# Fitting a minibinder to a hydrophobic helix with charged flanks

A hydrophobic helix bordered by charges poses a double problem: a binder must cover the nonpolar surface without burying charged groups that lack partners. The target here, a helix-hairpin-helix DNA-binding motif class 1 domain-containing protein from Zhongshania, presented such a site, with a leucine-rich helix between arginines and glutamates. All structures and binding effects were predicted by computation, and none was measured experimentally.

Target sequence: MKTILRRLSATRILLALVLSLGFLSPSYALDVNTATAEELQTLKRVGPKRAAAIIRYREENGSINSAEELMKVPSIGRSVIAANGDELTFSTNKSKPADE

Starting binder sequence: SNDDYEKKILKKAIKLTKKIAKLLKKAKTKRQFIRAMKKVISYLKDFIEYLKDQIKNHGGSVKAKLFLISYKKTLKQAKEDKNKAKQ

Computed backbone of the complex, before any changes:
């Protein structure tokens, strides 16, 4: 039993390290619809309050599908969008509108 | 451009991951596991400081900051796992 737990621990640590290498992919961009509050705070000009506002907005209004829609979040304007450029993505593969 | 610092981080991270994999593969007993985890924790701490310095010096991309967050979480998990194994 305890040997199995140590092997699972080793596997989980190694899996975390290997998966983290994906963040350095040239094509990686942060998905605003799946990012945690901590991950959202990696964006320039986004602190705890702006990150919480993004999460609240997507919980209340559904997926944020564009930079224009992201600017509807209180305190998020063009300066935040411009500062982060192509490091943002807006996943559209999750759920589609009922009238697809 | 600053893409070169991310490439350096990636190369160093791959080397670190391989080193940690060897340490953990060799650890067969409880005592060996605890010793290996102490080394893993030390390596992760040193690499986290390296990441912080790189982010400070190069303005810190989203990618580099996410990478740092992942390593901090892995360090926390490694400390918890070592403490659990000592019990």
């Amino acid at each position: 039993m305890k040997t199995i737990l140590r092997r699972l621990s080793a596997t989980r640590i190694l899996l975390a390290l290997v998966l983290s290498l994906g963040f350095l992919s040239p094509s990686y961009a942060l998905d605003v619809n799946t990012a945690t509050a901590e991950e959202l705070q990696t964006l320039k000009r986004v602190g705890p309050k702006r990150a919480a506002a993004i999460i609240r907005y997507r919980e209340e209004n559904g997926s944020i599908n564009s930079a224009e829609e992201l600017m509807k979040v209180p305190s998020i304007g063009r300066s935040v969008i411009a500062a982060n450029g192509d490091e943002l993505t807006f996943s559209t593969n999750k759920s589609k509108p009922a009238d697809e | 451009s600053n893409d070169d610092y991310e490439k350096k981080i990636l190369k160093k991270a791959i080397k670190l991951t391989k080193k940690i994999a060897k340490l953990l593969k060799k650890a067969k007993t409880k005592r060996q596991f605890i010793r290996a985890m102490k080394k893993v924790i030390s390596y992760l701490k040193d690499f986290i400081e390296y990441l912080k310095d790189q982010i400070k010096n190069h303005g810190g991309s989203v990618k580099a900051k996410l990478f740092l967050i992942s390593y901090k979480k892995t360090l926390k998990q490694a400390k918890e796992d070592k403490n659990k194994a000592k019990q």

The 87-residue binder had three helices and met the target mainly through the first and third. Each mutant was made from the best design so far and compared with it.

## 1. K to R at position 63

Changing K to R at position 63 was predicted to be advantageous, and the mutation was carried forward. Both side chains, on helix 3, lay against target F23 and Y28. The hydrogen bond to the target S25 backbone disappeared, as did contact between binder V62 and target L30. Arginine's flat guanidinium group may suit aromatic neighbours, but the contacts alone did not explain the gain.

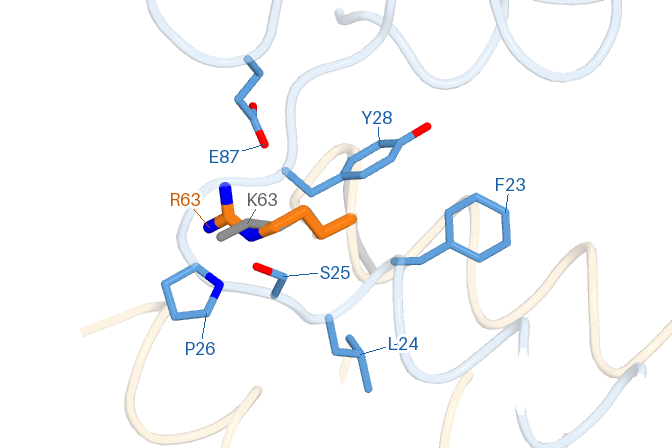
K to R at position 63 near target F23, S25 and Y28, with the old side chain gray, the new one orange and target residues blue. These views use one predicted model apiece and draw its polar contacts as dashes; the discussion ignores those that don't recur across predictions.

## 2. D to E at position 81

Predicted binding was essentially unchanged by D to E at position 81, so D stayed. The longer helix 3 side chain kept the hydrogen bond to target S9 and reached I13, but lost the salt bridge to R12, which binder Q77 also stopped touching. These changes may have offset one another.

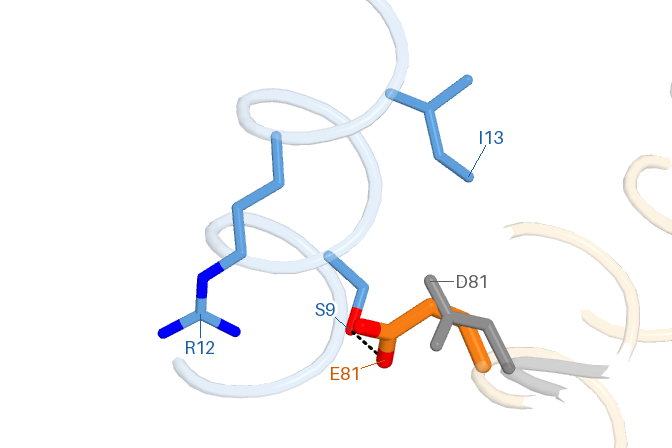
D to E at position 81, beside target S9, R12 and I13.

## 3. K to R at position 30

The mutation K to R at position 30 was predicted to be tolerated, but was not adopted. Either residue on helix 2 only grazed target R6, and the charge stayed the same.

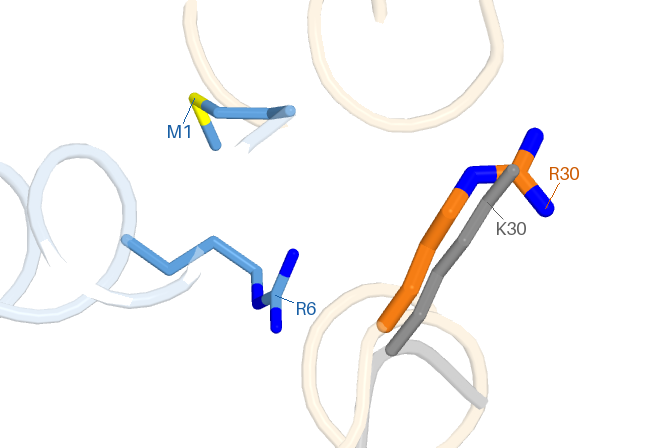
K to R at position 30, with target M1 and R6.

## 4. I to L at position 69

With I to L at position 69, the mutant scored about level with the best design so far and was set aside. Both isomers rested against target E38 from helix 3, suggesting that branching mattered little there.

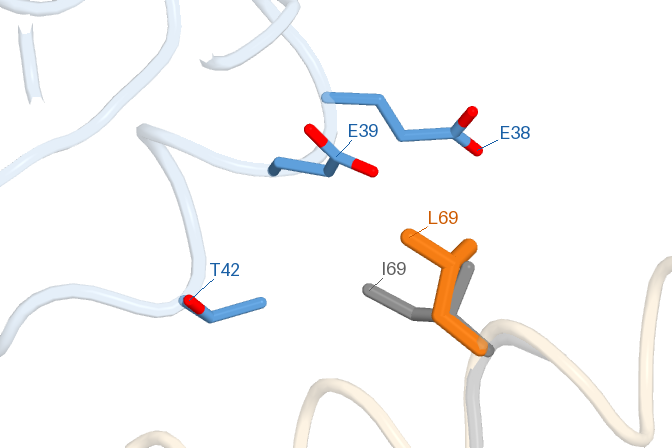
I to L at position 69, near target E38, E39 and T42.

## 5. F to L at position 67

Changing F to L at position 67 left predicted binding about the same, and F was retained. Leucine on helix 3 still touched target S20 and L24 but no longer reached L21. Binder R63 gained contact with target L24, while binder S70 lost target F23. The aromatic ring appeared dispensable.

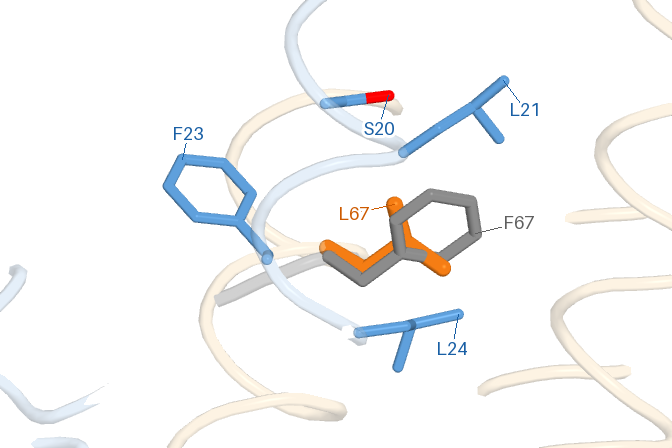
F to L at position 67, among target S20, L21, F23 and L24.

## 6. N to D at position 2

The mutation N to D at position 2 was predicted to be neutral and was not kept. Neither residue, at the start of helix 1, made lasting contact with the target.

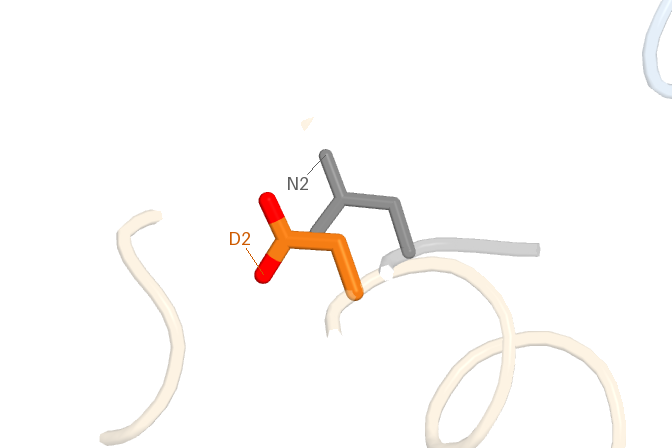
N to D at position 2, with no target residue near enough to draw.

## 7. R to F at position 63

The mutant with R to F at position 63 was predicted to bind more weakly and was discarded. The ring met target L24, S25 and P26 instead of F23 and Y28. Binder L10 lost target L21 and L24, and binder L66 lost target F23. Binder E6 gained contacts at target P26 and S27 but approached the like-charged E87. The new contacts apparently did not repay the lost hydrophobic packing.

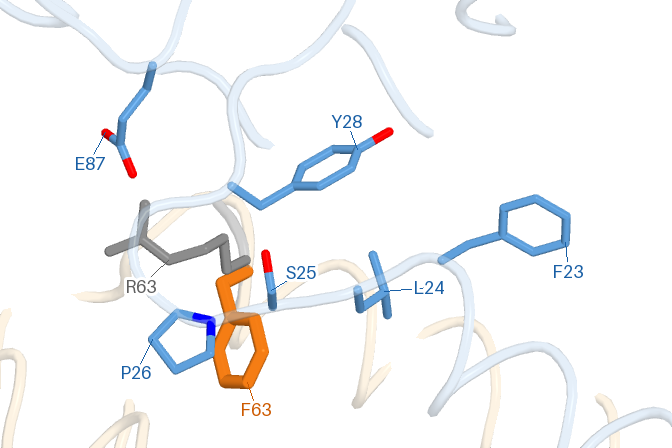
R to F at position 63, with target F23, L24, S25, P26 and Y28.

## 8. R to L at position 63

Changing R to L at position 63 was predicted to be severely damaging, so R remained. Arginine had lain against target F23 and Y28, whereas this mutant could not be placed reliably on the target. Together, K, R, F and L suggested a preference for a long, positively charged side chain.

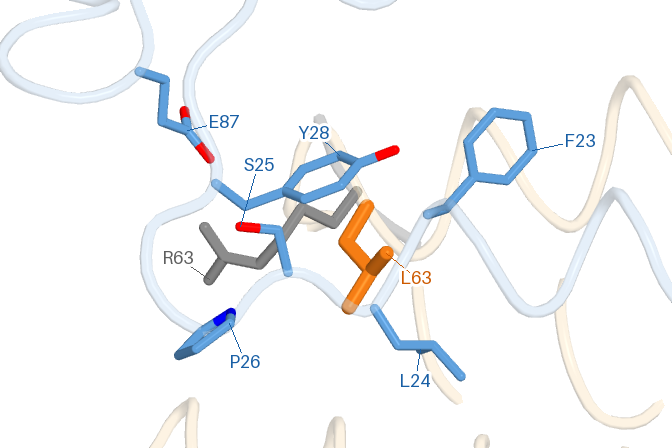
R to L at position 63, shown with target F23, Y28 and E87.

## 9. F to Y at position 67

Predicted binding was reduced by F to Y at position 67, which was dropped. Tyrosine kept contact with target S20, L21 and L24 and added F23, so lost packing was not the explanation. Since F and L were both accepted, the cost may have come from burying a hydroxyl among mostly nonpolar neighbours.

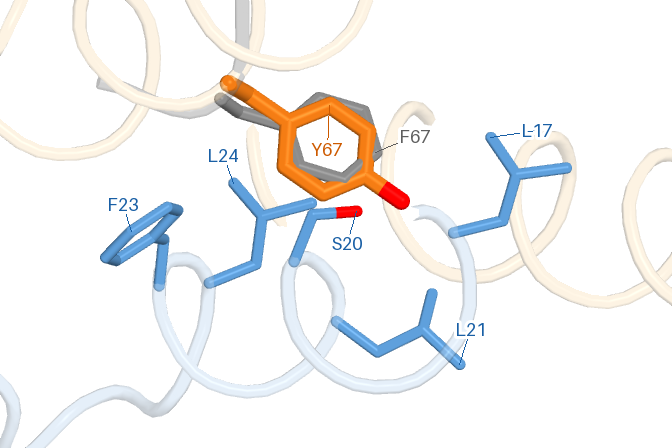
F to Y at position 67, near target S20, L21, F23 and L24.

## 10. T to I at position 17 and F to L at position 67

Together, T to I at position 17 and F to L at position 67 were predicted to boost binding, and both were carried forward. Threonine on helix 1 had only skimmed the target, whereas isoleucine, lacking the polar hydroxyl, packed against target L17, V18 and L21. Binder L67 kept the partners of F67. Elsewhere, binder L44 reached target L17 and binder S70 hydrogen-bonded to target S20, although binder I14, I20 and S70 lost some packing.

Because the position 67 mutation had been neutral alone, binder I17 probably supplied the gain, though it may have needed L67 alongside it.

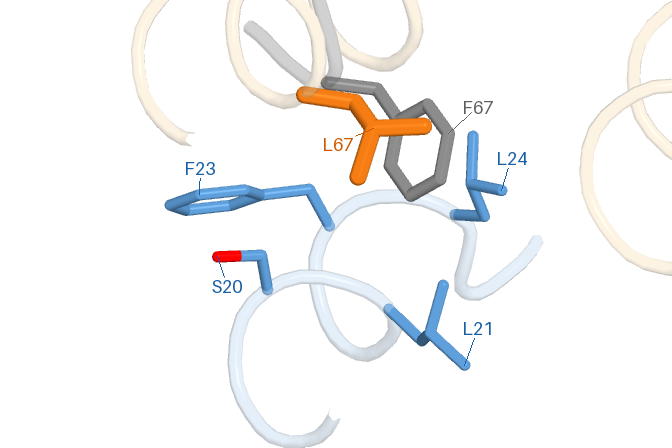
F to L at position 67, beside target S20, L21, F23 and L24.

## 11. L to M at position 66

The mutant with L to M at position 66 was predicted to bind more tightly and became the best design so far. Methionine on helix 3 preserved contacts with target F23, Y28, E39 and T42 and also reached L30. Its flexible, unbranched chain plausibly filled this pocket better, outweighing the loss of the salt bridge between binder K73 and target E38.

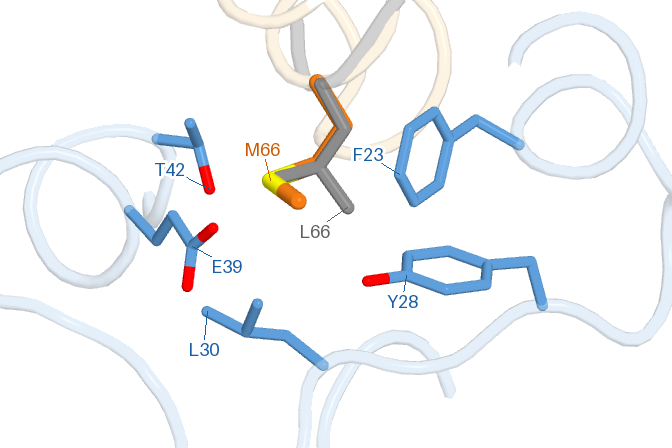
L to M at position 66, among target F23, Y28, L30, E39 and T42.

## 12. I to L at position 69 and Q to L at position 77

Combining I to L at position 69 with Q to L at position 77 was predicted to be tolerated, but neither was kept. On helix 3, L69 added target T42 to its contacts with E38 and E39, while position 77 switched from target R12 to I13. The extra nonpolar contact brought no evident benefit.

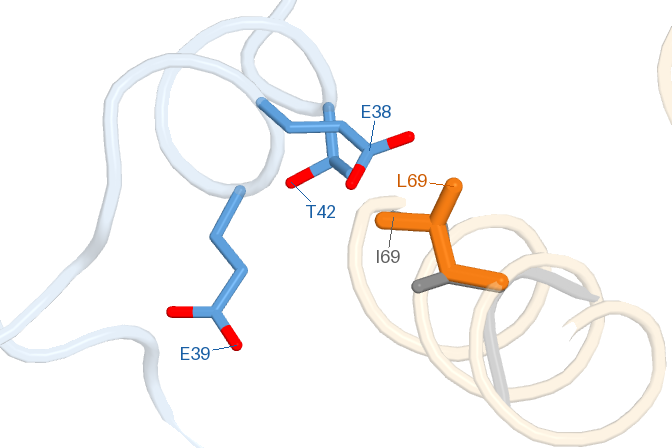
I to L at position 69, with target E38, E39 and T42.

## 13. S to F at position 70

Changing S to F at position 70 was predicted to diminish binding, and S stayed. The ring on helix 3 touched target A16, S20 and F23 but could not reproduce serine's hydrogen bond to S20. Binder Y71 also lost its hydrogen bond to the target L17 backbone, and binder L67 lost target L21, suggesting that the bulk displaced its neighbours.

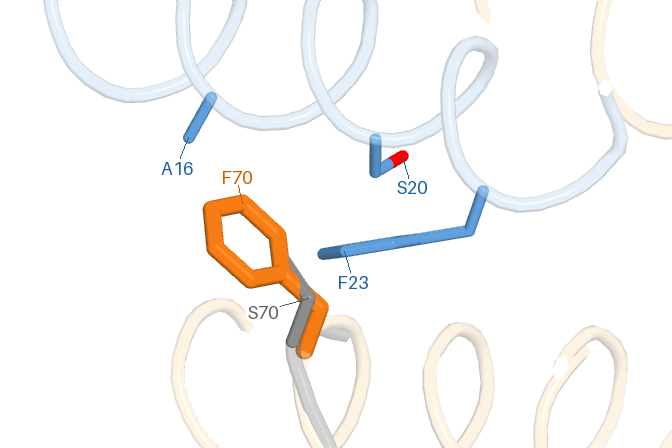
S to F at position 70, beside target A16, S20 and F23.

## 14. L to H at position 24 and V to I at position 62

The mutant with L to H at position 24 and V to I at position 62 scored below the best design so far and was discarded. On helix 1, H24 still touched target A10 and L14, but the backbone hydrogen bond with target R7 vanished. On helix 3, I62 gained target L30 while losing T42, L43 and the backbone hydrogen bond with E87. Either mutation, or both, could have been responsible.

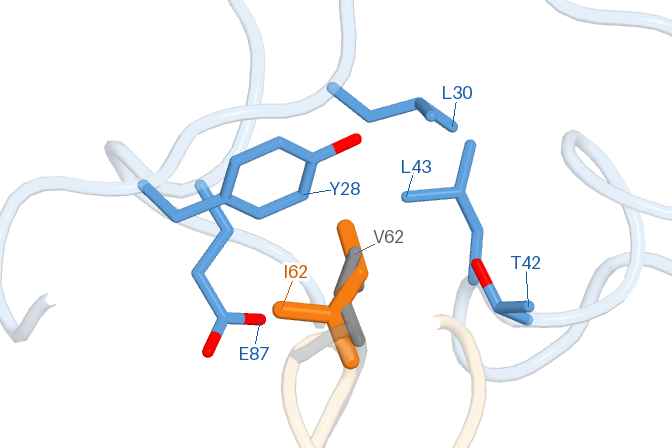
V to I at position 62, near target L30, T42, L43 and E87.

## 15. L to F at position 24 and I to L at position 69

Predicted binding was about unchanged by L to F at position 24 with I to L at position 69, and neither was adopted. Binder F24 added target I13 but lost the backbone hydrogen bond with R7, while binder L69 again added target T42. Extra packing may have balanced the missing bond.

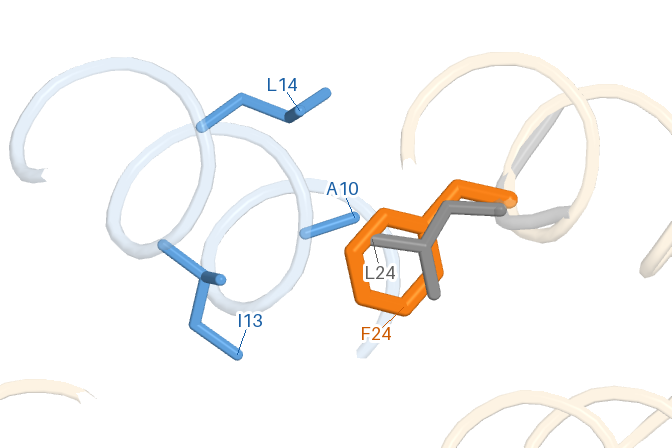
L to F at position 24, with target A10, I13 and L14.

## 16. T to W at position 29

The mutation T to W at position 29 was predicted to be highly damaging and was rejected. Threonine, in the loop between helices 1 and 2, had only brushed target R6, and the mutant gave no dependable bound arrangement. Tryptophan may have disturbed the turn, but the contacts did not explain so large an effect.

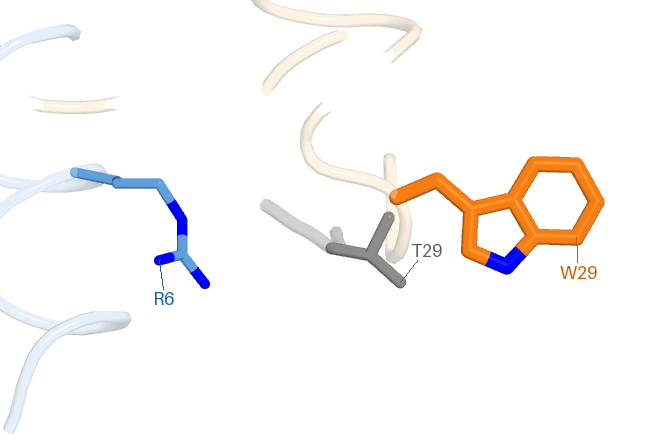
T to W at position 29, overlaid on the earlier design's pose near target R6.

## 17. F to D at position 33 and S to Y at position 61

Pairing F to D at position 33 with S to Y at position 61 reduced predicted binding, so neither was kept. On helix 2, D33 retained contact with target R6 and added a salt bridge to it. Loop residue Y61 lay against target K44 and E87, which serine had hardly reached, but binder K65 lost its hydrogen bond to the target T42 backbone. That loss, or the cost of stripping water from aspartate, may have outweighed the gains; the mutations were not tested separately.

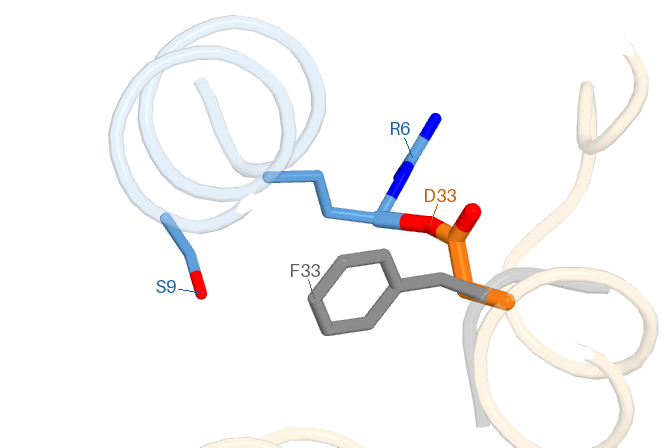
F to D at position 33, beside target R6 and S9.

## What the target wants from a binder

The best design overall was mutant 11, which scored far above the start in predicted binding. It carried T to I at position 17, K to R at position 63, L to M at position 66 and F to L at position 67.

Final binder sequence: SNDDYEKKILKKAIKLIKKIAKLLKKAKTKRQFIRAMKKVISYLKDFIEYLKDQIKNHGGSVRAKMLLISYKKTLKQAKEDKNKAKQ

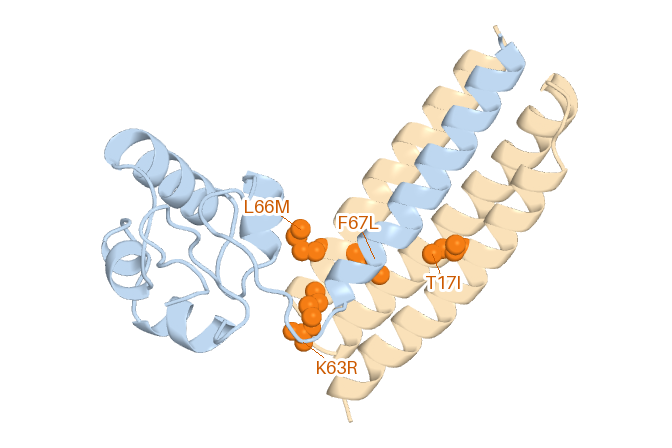
The final complex, with the target pale blue, the binder pale orange and side chains differing from the start as orange spheres.

The predictions favored nonpolar side chains along the target's leucine-rich helix, notably binder I17 with L67, and a flexible M66 reaching toward target L30. At binder position 63 they favored arginine, which in the final model lay against target F23, L24 and Y28 and formed a salt bridge with E87. They also favored keeping a small, hydrogen-bonding S70 opposite target S20. The substitutions tried at binder positions 2, 30, 69, 77 and 81 made little difference.

The predictions disfavored F or L at binder position 63, Y at 67, and bulky aromatics at 29 or 70, as well as H24 paired with I62 and D33 paired with Y61. Added contacts alone did not guarantee better predicted binding, particularly when existing hydrogen bonds were lost.